# Point mutations in a nanobody modelled against a Lamprocystis UPF0149 protein

## The starting interface

The target is a UPF0149 family protein from Lamprocystis, possibly a single domain of it, and the binder is a 114-residue nanobody.

Target sequence: MHPHQSGDQNWNQIGQLLEISALSPTPSEAQGILCGLICGGEPHPERVWLNQLLQTPQADPDQTPVLDVAQGSGLIDPRFAAARDGLHALAQRTLDEIQGPDIGFTLLLPADDRPLVERATALYDWIRGFLFALGVLGVSAPDLSAQGREVLSDFATLTRMDLDALSEGEEDEAALAELIEFVWVAAMLIHDERGLPRQEAR

Starting nanobody: QVQLVESGGGLVQAGGSLRLSCAASGSISSALMLGWYRQAPGKQRELVAAIISGGKPRYADSVKGRFTLSRDNAKNTVYLQMNSLKPEDTAVYYCNVRLRISYWGQGTQVTVSS

Predicted structure:
């Protein structure tokens, strides 16, 4: 029997690609940043995201095209080309899920059989990445509707909650599942308010 | 505090159509999400169609092009038009409205015979 691991395979593969990043984000944090760029209205979210993750410290501020991952030209280090190609698929899928006509926006989290605290920590990493990206874009409470302001307040509150208080049990598992659904739905609300127009679904 | 009542299910031949309705007891205009889930015997409940905040309707791949989600705010009602029905569409269909928490209807059976 060949094992097939959809959730853990994606988590592990993305984690490996991120090892060469000087920022060393977790997979959930990396997708959270990407989602914050998309939902906050960044015109070139994949390009900005990949440049942040894969840009070397010696980057020439006047010569952005040398490391312009979106165009693929001028690549100097083959290790970054390999990471770029692997991360591109995640970025395109995430963009399509948020902006396309399909249902299926899936937060990049550890597999469901991992410990509750590990999964909850990953969700908070995702939220922190999302809020960080909104902050970089200058998206703040006055720019949002009442619902959007409530979402930002709820996200900020969630990132401050004490994860050591979690217990193993059906109630905390159900609470995490509810939080996961709230987070992706709320992110989509921010996209509706600040992001690029969504494509019409058929 | 919000009650949801589904209707419009039933037995239909493959290739046929049904229109599901979901009437809400209160305003749904501020909902974060309005949509329909379905659960076939022995399977997990799956999201079939949804409107997220004032956005355009979205659909699962398995129903895209055949199902149309719409809303009537004056009637506090959500609709699912199901065309070109297939036996694999057989399931209990649940209306879902998410304010801060999710509210669920009791479900309406849809059965598609070959």
């Amino acid at each position: 029997m060949h094992p097939h691991q959809s959730g853990d395979q994606n988590w592990n593969q993305i984690g490996q690609l991120l090892e060469i990043s000087a920022l060393s984000p977790t997979p959930s944090e990396a997708q959270g940043i990407l989602c914050g760029l998309i939902c906050g209205g960044e015109p070139h979210p994949e390009r900005v995201w990949l440049n942040q993750l894969l840009q070397t410290p010696q980057a020439d501020p006047d010569q952005t095209p040398v490391l312009d991952v979106a165009q693929g030209s001028g690549l100097i280090d083959p290790r970054f080309a390999a990471a770029r190609d692997g991360l591109h698929a995640l970025a395109q899928r995430t963009l399509d899920e948020i902006q396309g006509p399909d249902i299926g926006f899936t937060l990049l989290l550890p597999a469901d059989d991992r410990p509750l605290v590990e999964r909850a920590t990953a969700l908070y990493d995702w939220i922190r990445g999302f809020l960080f990206a909104l902050g970089v874009l200058g998206v703040s409470a006055p720019d949002l509707s009442a619902q959007g302001r409530e979402v930002l307040s709820d996200f900020a509150t969630l990132t401050r909650m004490d994860l050591d208080a979690l217990s193993e049990g059906e109630e905390d598992e159900a609470a995490l599942a509810e939080l996961i659904e709230f987070v992706w739905v709320a992110a989509m609300l921010i996209h509706d308010e600040r992001g690029l127009p969504r494509q019409e679904a058929r | 505090q919000v009650q949801l009542v589904e209707s419009g299910g039933g037995l239909v031949q493959a290739g046929g159509s049904l229109r599901l309705s979901c009437a809400a007891s209160g305003s749904i205009s501020s909902a974060l999400m309005l949509g329909w889930y379905r659960q076939a015997p022995g399977k997990q409940r799956e999201l079939v169609a949804a409107i997220i905040s004032g956005g355009k309707p979205r659909y699962a791949d398995s129903v895209k092009g055949r199902f149309t989600l719409s809303r009537d705010n004056a009637k506090n009602t959500v609709y699912l038009q199901m065309n070109s029905l297939k036996p694999e569409d057989t399931a209990v269909y649940y209306c879902n409205v998410r304010l801060r928490i999710s509210y669920w209807g009791q479900g309406t059976q849809v059965t598609v015979s070959s």

All structures here are computed, and each outcome reflects a prediction about the interface, with no affinity measured. Numbering runs sequentially along each chain and follows no antibody scheme.

The nanobody sits across a helical face of the target and a nearby loop. Binder L32, M33, L47, I52 and S53 cover a largely hydrophobic patch that includes target F182, W184, V185, M188 and L189. In CDR3, binder R98 forms salt bridges with target E178 and E181, and binder R100 with target E150 and D154. Framework residue Y37 also hydrogen-bonds to target E181. In CDR2, binder R58 reaches the backbone in and around the target's G100–I103 loop, where target D102 lies close to binder K64 and D61.

Each mutant is made from, and compared with, the best design so far, called the template. Mutations always refer to binder residues.

## The CDR3 edge and the base of CDR2

I101→A shortens a CDR3 residue that only grazes target E178. Predicted affinity is essentially unchanged, and the template is retained. The alanine makes no lasting contact with the target, suggesting that the isoleucine's marginal contact contributes little.

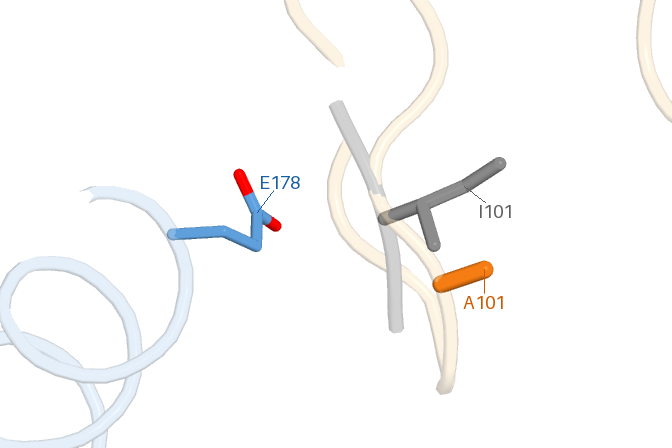
Close-up of I101→A near target E178, with the old side chain in gray, the new one in orange and target residues in blue. These views use one predicted model apiece and draw its polar contacts as dashes; a bond that most other predictions lack is treated as absent in the text.

A50→F places an aromatic ring in CDR2, where the alanine lightly contacts target I103. Predicted affinity falls sharply, and the mutation is dropped. The mutant cannot be placed reliably on the target, so its contacts cannot be read. A plausible explanation is that the space beside target I103 is too tight for a large side chain.

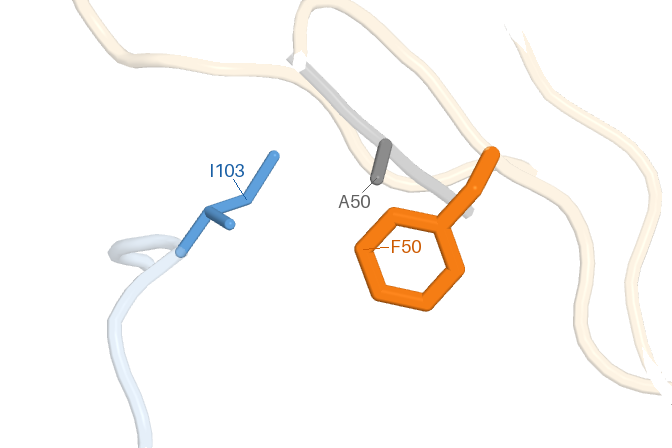
Close-up of A50→F beside target I103.

## CDR1 and CDR2 around target Q147, L189 and the loop

S30→G removes the side chain of a CDR1 residue whose backbone hydrogen-bonds to target Q147. The change is predicted to be harmless but brings no gain, so serine stays. Glycine keeps the bond, as expected for an interaction made by the main chain. Binder R58 loses its hydrogen bond to the backbone of target E97, at no evident cost.

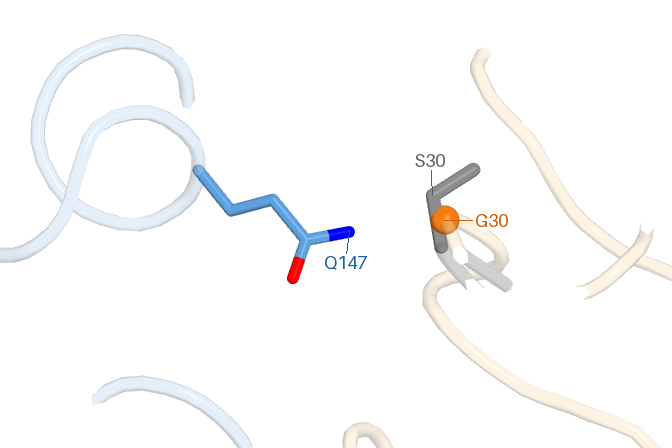
Close-up of S30→G beside target Q147.

S53→G removes a CDR2 side chain that rests against target L189. The mutant is a better predicted binder and becomes the template. G53 only brushes target L189 and D192, but the backbone of neighbouring G54 gains a hydrogen bond to D192, and binder A50 now sits against target I103. Glycine's small size and backbone freedom may let CDR2 settle more favorably, so the benefit appears to come through other residues.

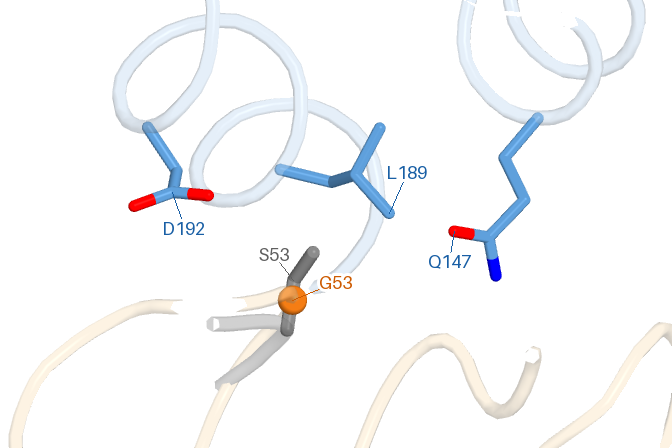
Close-up of S53→G with target Q147, L189 and D192.

R58→Q replaces an arginine that, in this template, hydrogen-bonds to the backbone of target I98, G100 and D102 and lies against D102 and I103. Predicted affinity falls, and the arginine is kept. Glutamine gives up those contacts and bonds to target R198 instead. The bond from binder G54 to target D192 and the salt bridge from binder K64 to target D102 also disappear, although the backbone of binder S102 gains a bond to target E178. Arginine can donate hydrogen bonds to several backbone carbonyls at once, and the shorter, neutral glutamine probably cannot hold the loop in the same way.

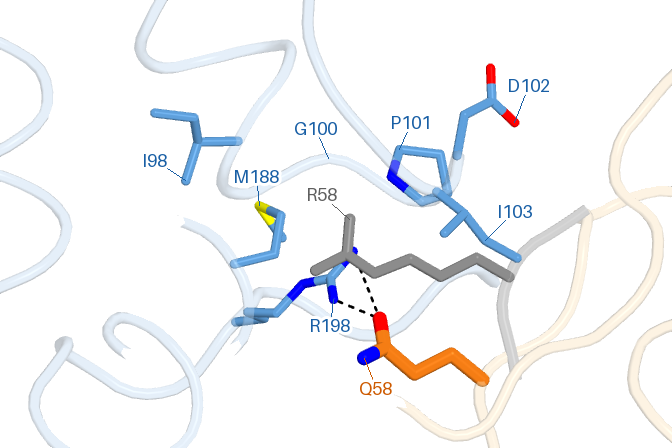
Close-up of R58→Q with target I98, G100–I103, M188 and R198.

S30→D introduces a negative charge at the position whose backbone bonds to target Q147. The mutant is neither a better nor a poorer predicted binder, and the template stands. Aspartate preserves the bond and adds no new contact, so its charge seems to matter little here.

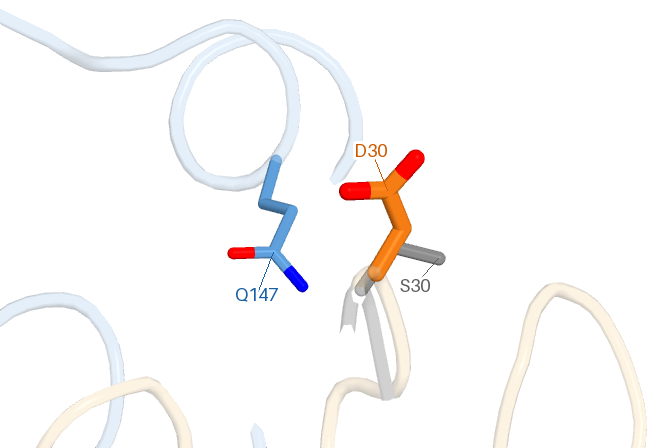
Close-up of S30→D beside target Q147.

S30→T adds a methyl branch to the same serine next to target Q147. Predicted affinity again holds level, and threonine is not adopted. The backbone bond persists. With glycine, aspartate and threonine all behaving like serine, this position appears to contribute mainly through its main chain.

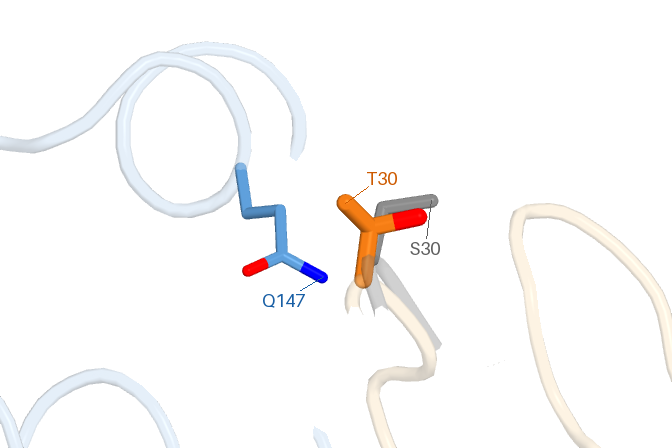
Close-up of S30→T beside target Q147.

## CDR1 and CDR3 on the helical face

R98→E reverses the charge of a residue that forms salt bridges with target E178 and E181 and lies against F182 and V185. This is predicted to be severely harmful and is not carried forward. No dependable binding arrangement emerges for the mutant. Glutamate cannot make those salt bridges and is probably repelled by the target's carboxylates as well.

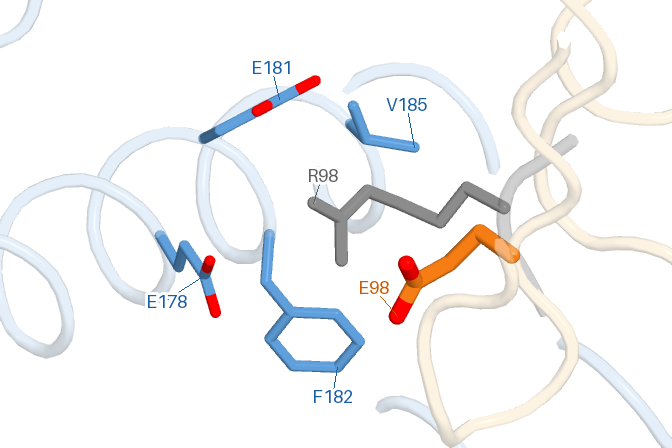
Close-up of R98→E with target E178, E181, F182 and V185.

L32→I moves the branch point of a CDR1 side chain that contacts target Q147, F182 and L189. Predicted affinity rises, and the mutation joins S53→G in the template. Isoleucine retains those contacts and also reaches target V185, while binder Y37 gains close contact with target E181. Because the two residues have the same size and similar hydrophobicity, the gain likely reflects a shape that fits this patch more closely.

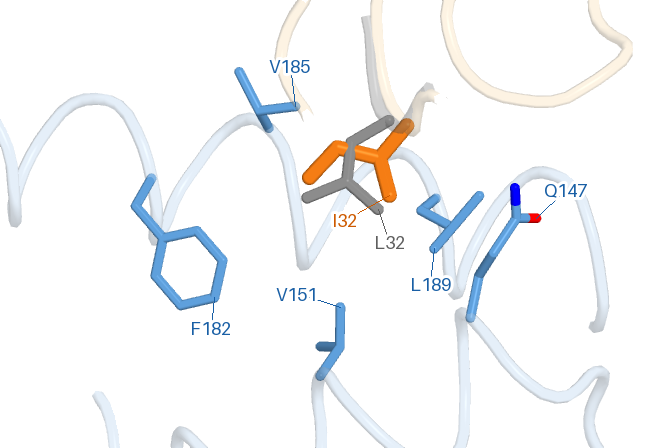
Close-up of L32→I with target Q147, V151, F182, V185 and L189.

L99→R puts a positive charge on a CDR3 residue that has no persistent contact with the target. The change is predicted to be helpful and is added to the template. The arginine makes only a glancing contact with target F182 and forms no salt bridge, so the contacts do not explain the result. General attraction to this acidic target is one possibility.

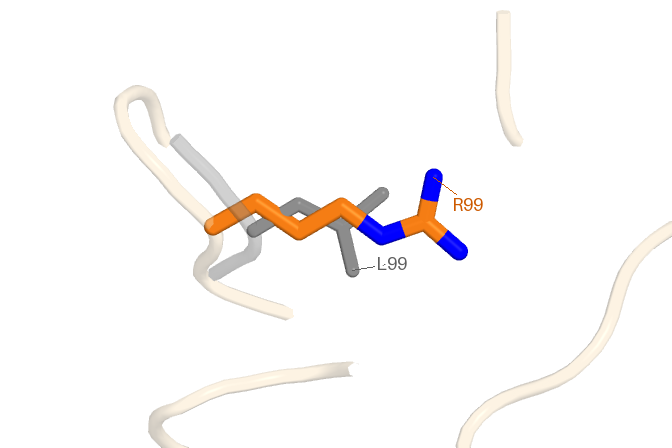
Close-up of L99→R, with no target residue near enough to be drawn.

R98→T substitutes a short, neutral side chain for the arginine that pairs with target E178 and E181 and lies along E181, F182 and V185. The mutant is a far poorer predicted binder and is set aside. Threonine keeps no stable contact with the target. Since it carries no negative charge, the result suggests that losing arginine's interactions is costly even without added repulsion.

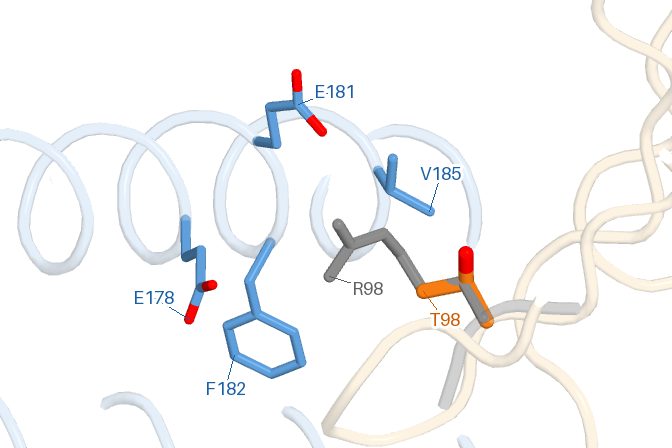
Close-up of R98→T with target E178, E181, F182 and V185.

M33→F exchanges a flexible CDR1 side chain, in contact with target V185, for a rigid ring. Predicted affinity falls steeply, so methionine remains. Phenylalanine still touches V185, but binder R98 loses both its salt bridge to target E178 and its own contact with V185. The ring probably crowds the arginine out of position, showing how a mutation can keep its own contact while disrupting a neighbour's.

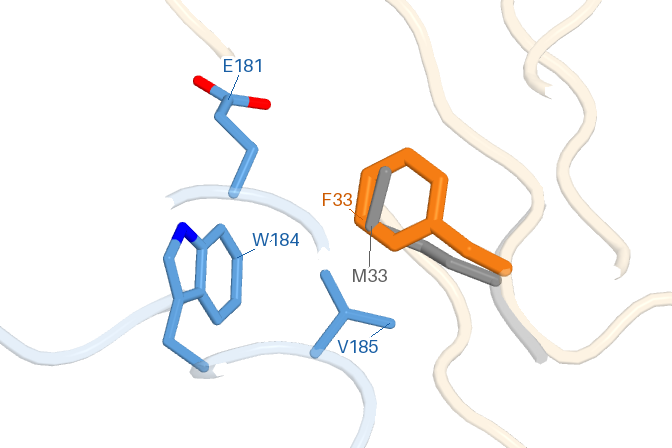
Close-up of M33→F with target E181, W184 and V185.

R98→Y puts a large, uncharged aromatic residue in place of the arginine spanning target E178, E181, F182 and V185. It is predicted to be very harmful, and the template is unchanged. Tyrosine lies against target F182 but makes no salt bridges, and binder I32 loses its contact with F182. Bulk alone appears insufficient. Taken together, the glutamate, threonine and tyrosine mutants suggest a need for positive charge on a long side chain.

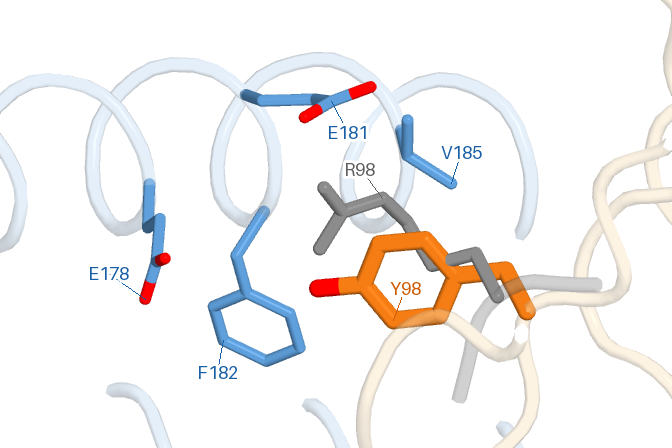
Close-up of R98→Y with target E178, E181, F182 and V185.

## CDR2 beside target D192 and I103

G54→A adds a methyl group to the residue whose backbone hydrogen-bonds to target D192. Predicted affinity stays about the same, and glycine is retained. Alanine maintains the bond, implying that the required backbone shape does not depend on glycine at this position.

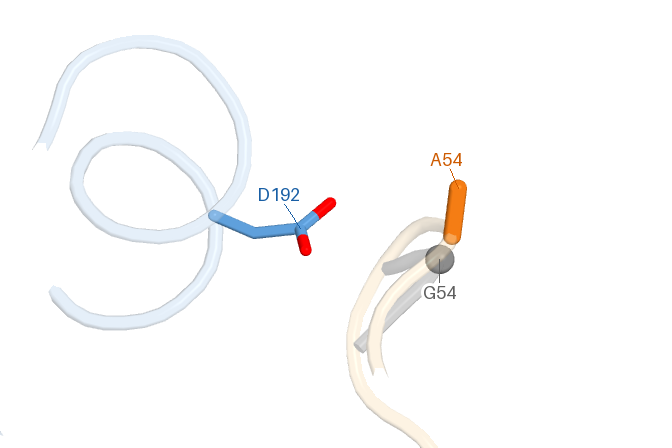
Close-up of G54→A beside target D192.

G54→N installs a larger, polar side chain at the same contact with target D192. This is predicted to be harmless, though without benefit, and is not adopted. The backbone bond survives, and the amide finds no additional partner. As at binder position 30, the main chain seems to supply the interaction.

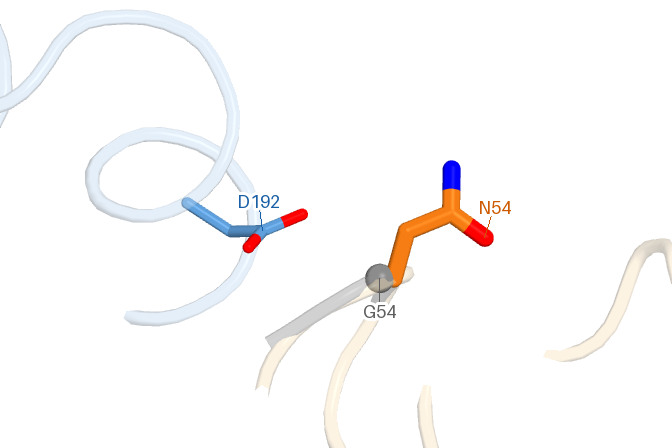
Close-up of G54→N beside target D192.

A50→Q lengthens the alanine that now sits against target I103. The mutant is a poorer predicted binder, so alanine stays. Glutamine still contacts I103, but binder R58 no longer lies against target D102 and I103. Along with the larger predicted loss for phenylalanine, this suggests that extra bulk here interferes with the fit against the target loop.

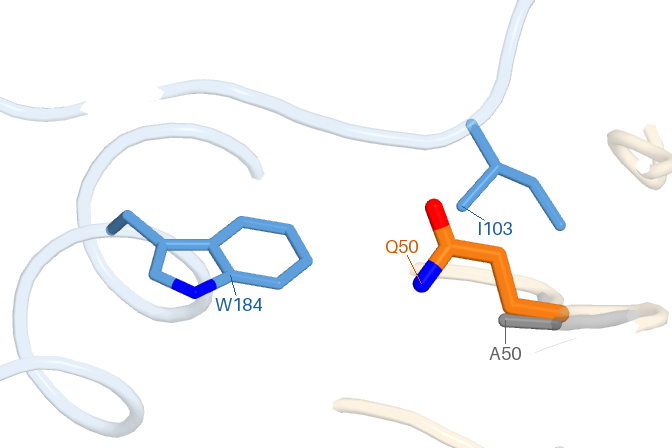
Close-up of A50→Q with target I103 and W184.

## The resulting design

The best design carries L32→I + S53→G + L99→R. It is a far better predicted binder than the starting nanobody, although confidence in its modelled interface is only moderate.

Final nanobody: QVQLVESGGGLVQAGGSLRLSCAASGSISSAIMLGWYRQAPGKQRELVAAIIGGGKPRYADSVKGRFTLSRDNAKNTVYLQMNSLKPEDTAVYYCNVRRRISYWGQGTQVTVSS

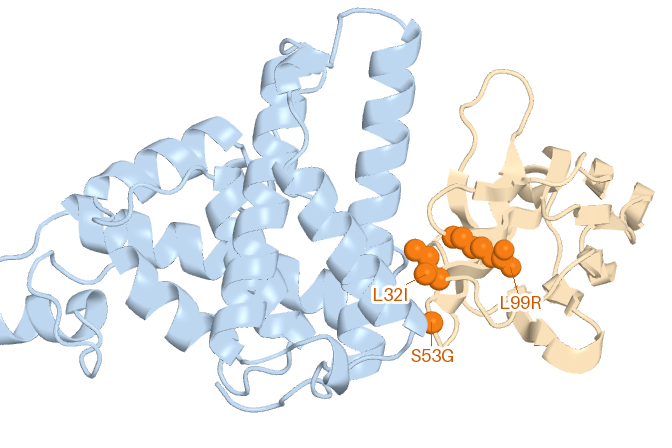
The whole final complex, with the target in pale blue, the binder in pale orange and the side chains that differ from the start as orange spheres.

## What the predictions favor at this site

The predictions favor a hydrophobic centre flanked by arginines. Binder R98 supplies a long, positive side chain that pairs with target E178 and E181 while lying across F182 and V185. Binder R58 holds the backbone of target E97, I98, G100 and D102. Every tested replacement of either arginine lowers predicted affinity. Arginine is also preferred to leucine at binder position 99, for reasons that remain unclear.

In the centre, shape appears to matter more than added bulk. Isoleucine at binder position 32 suits target F182, V185 and L189, and flexible methionine at 33 leaves room for binder R98. Position 50 favors a small side chain against target I103, and glycine at 53 is accompanied by CDR2 backbone bonds to target D192. Binder L47 and I52 extend the hydrophobic contact, and Y37, K64 and R100 meet target E181, D102 and D154 respectively, but none of these is tested by mutation.

Binder positions 30 and 54, which bond through their backbones, tolerate the substitutions tried, as does peripheral position 101. The predictions argue against removing or reversing the charge at 98, giving up the arginine at 58, enlarging position 50, or placing a rigid ring at 33.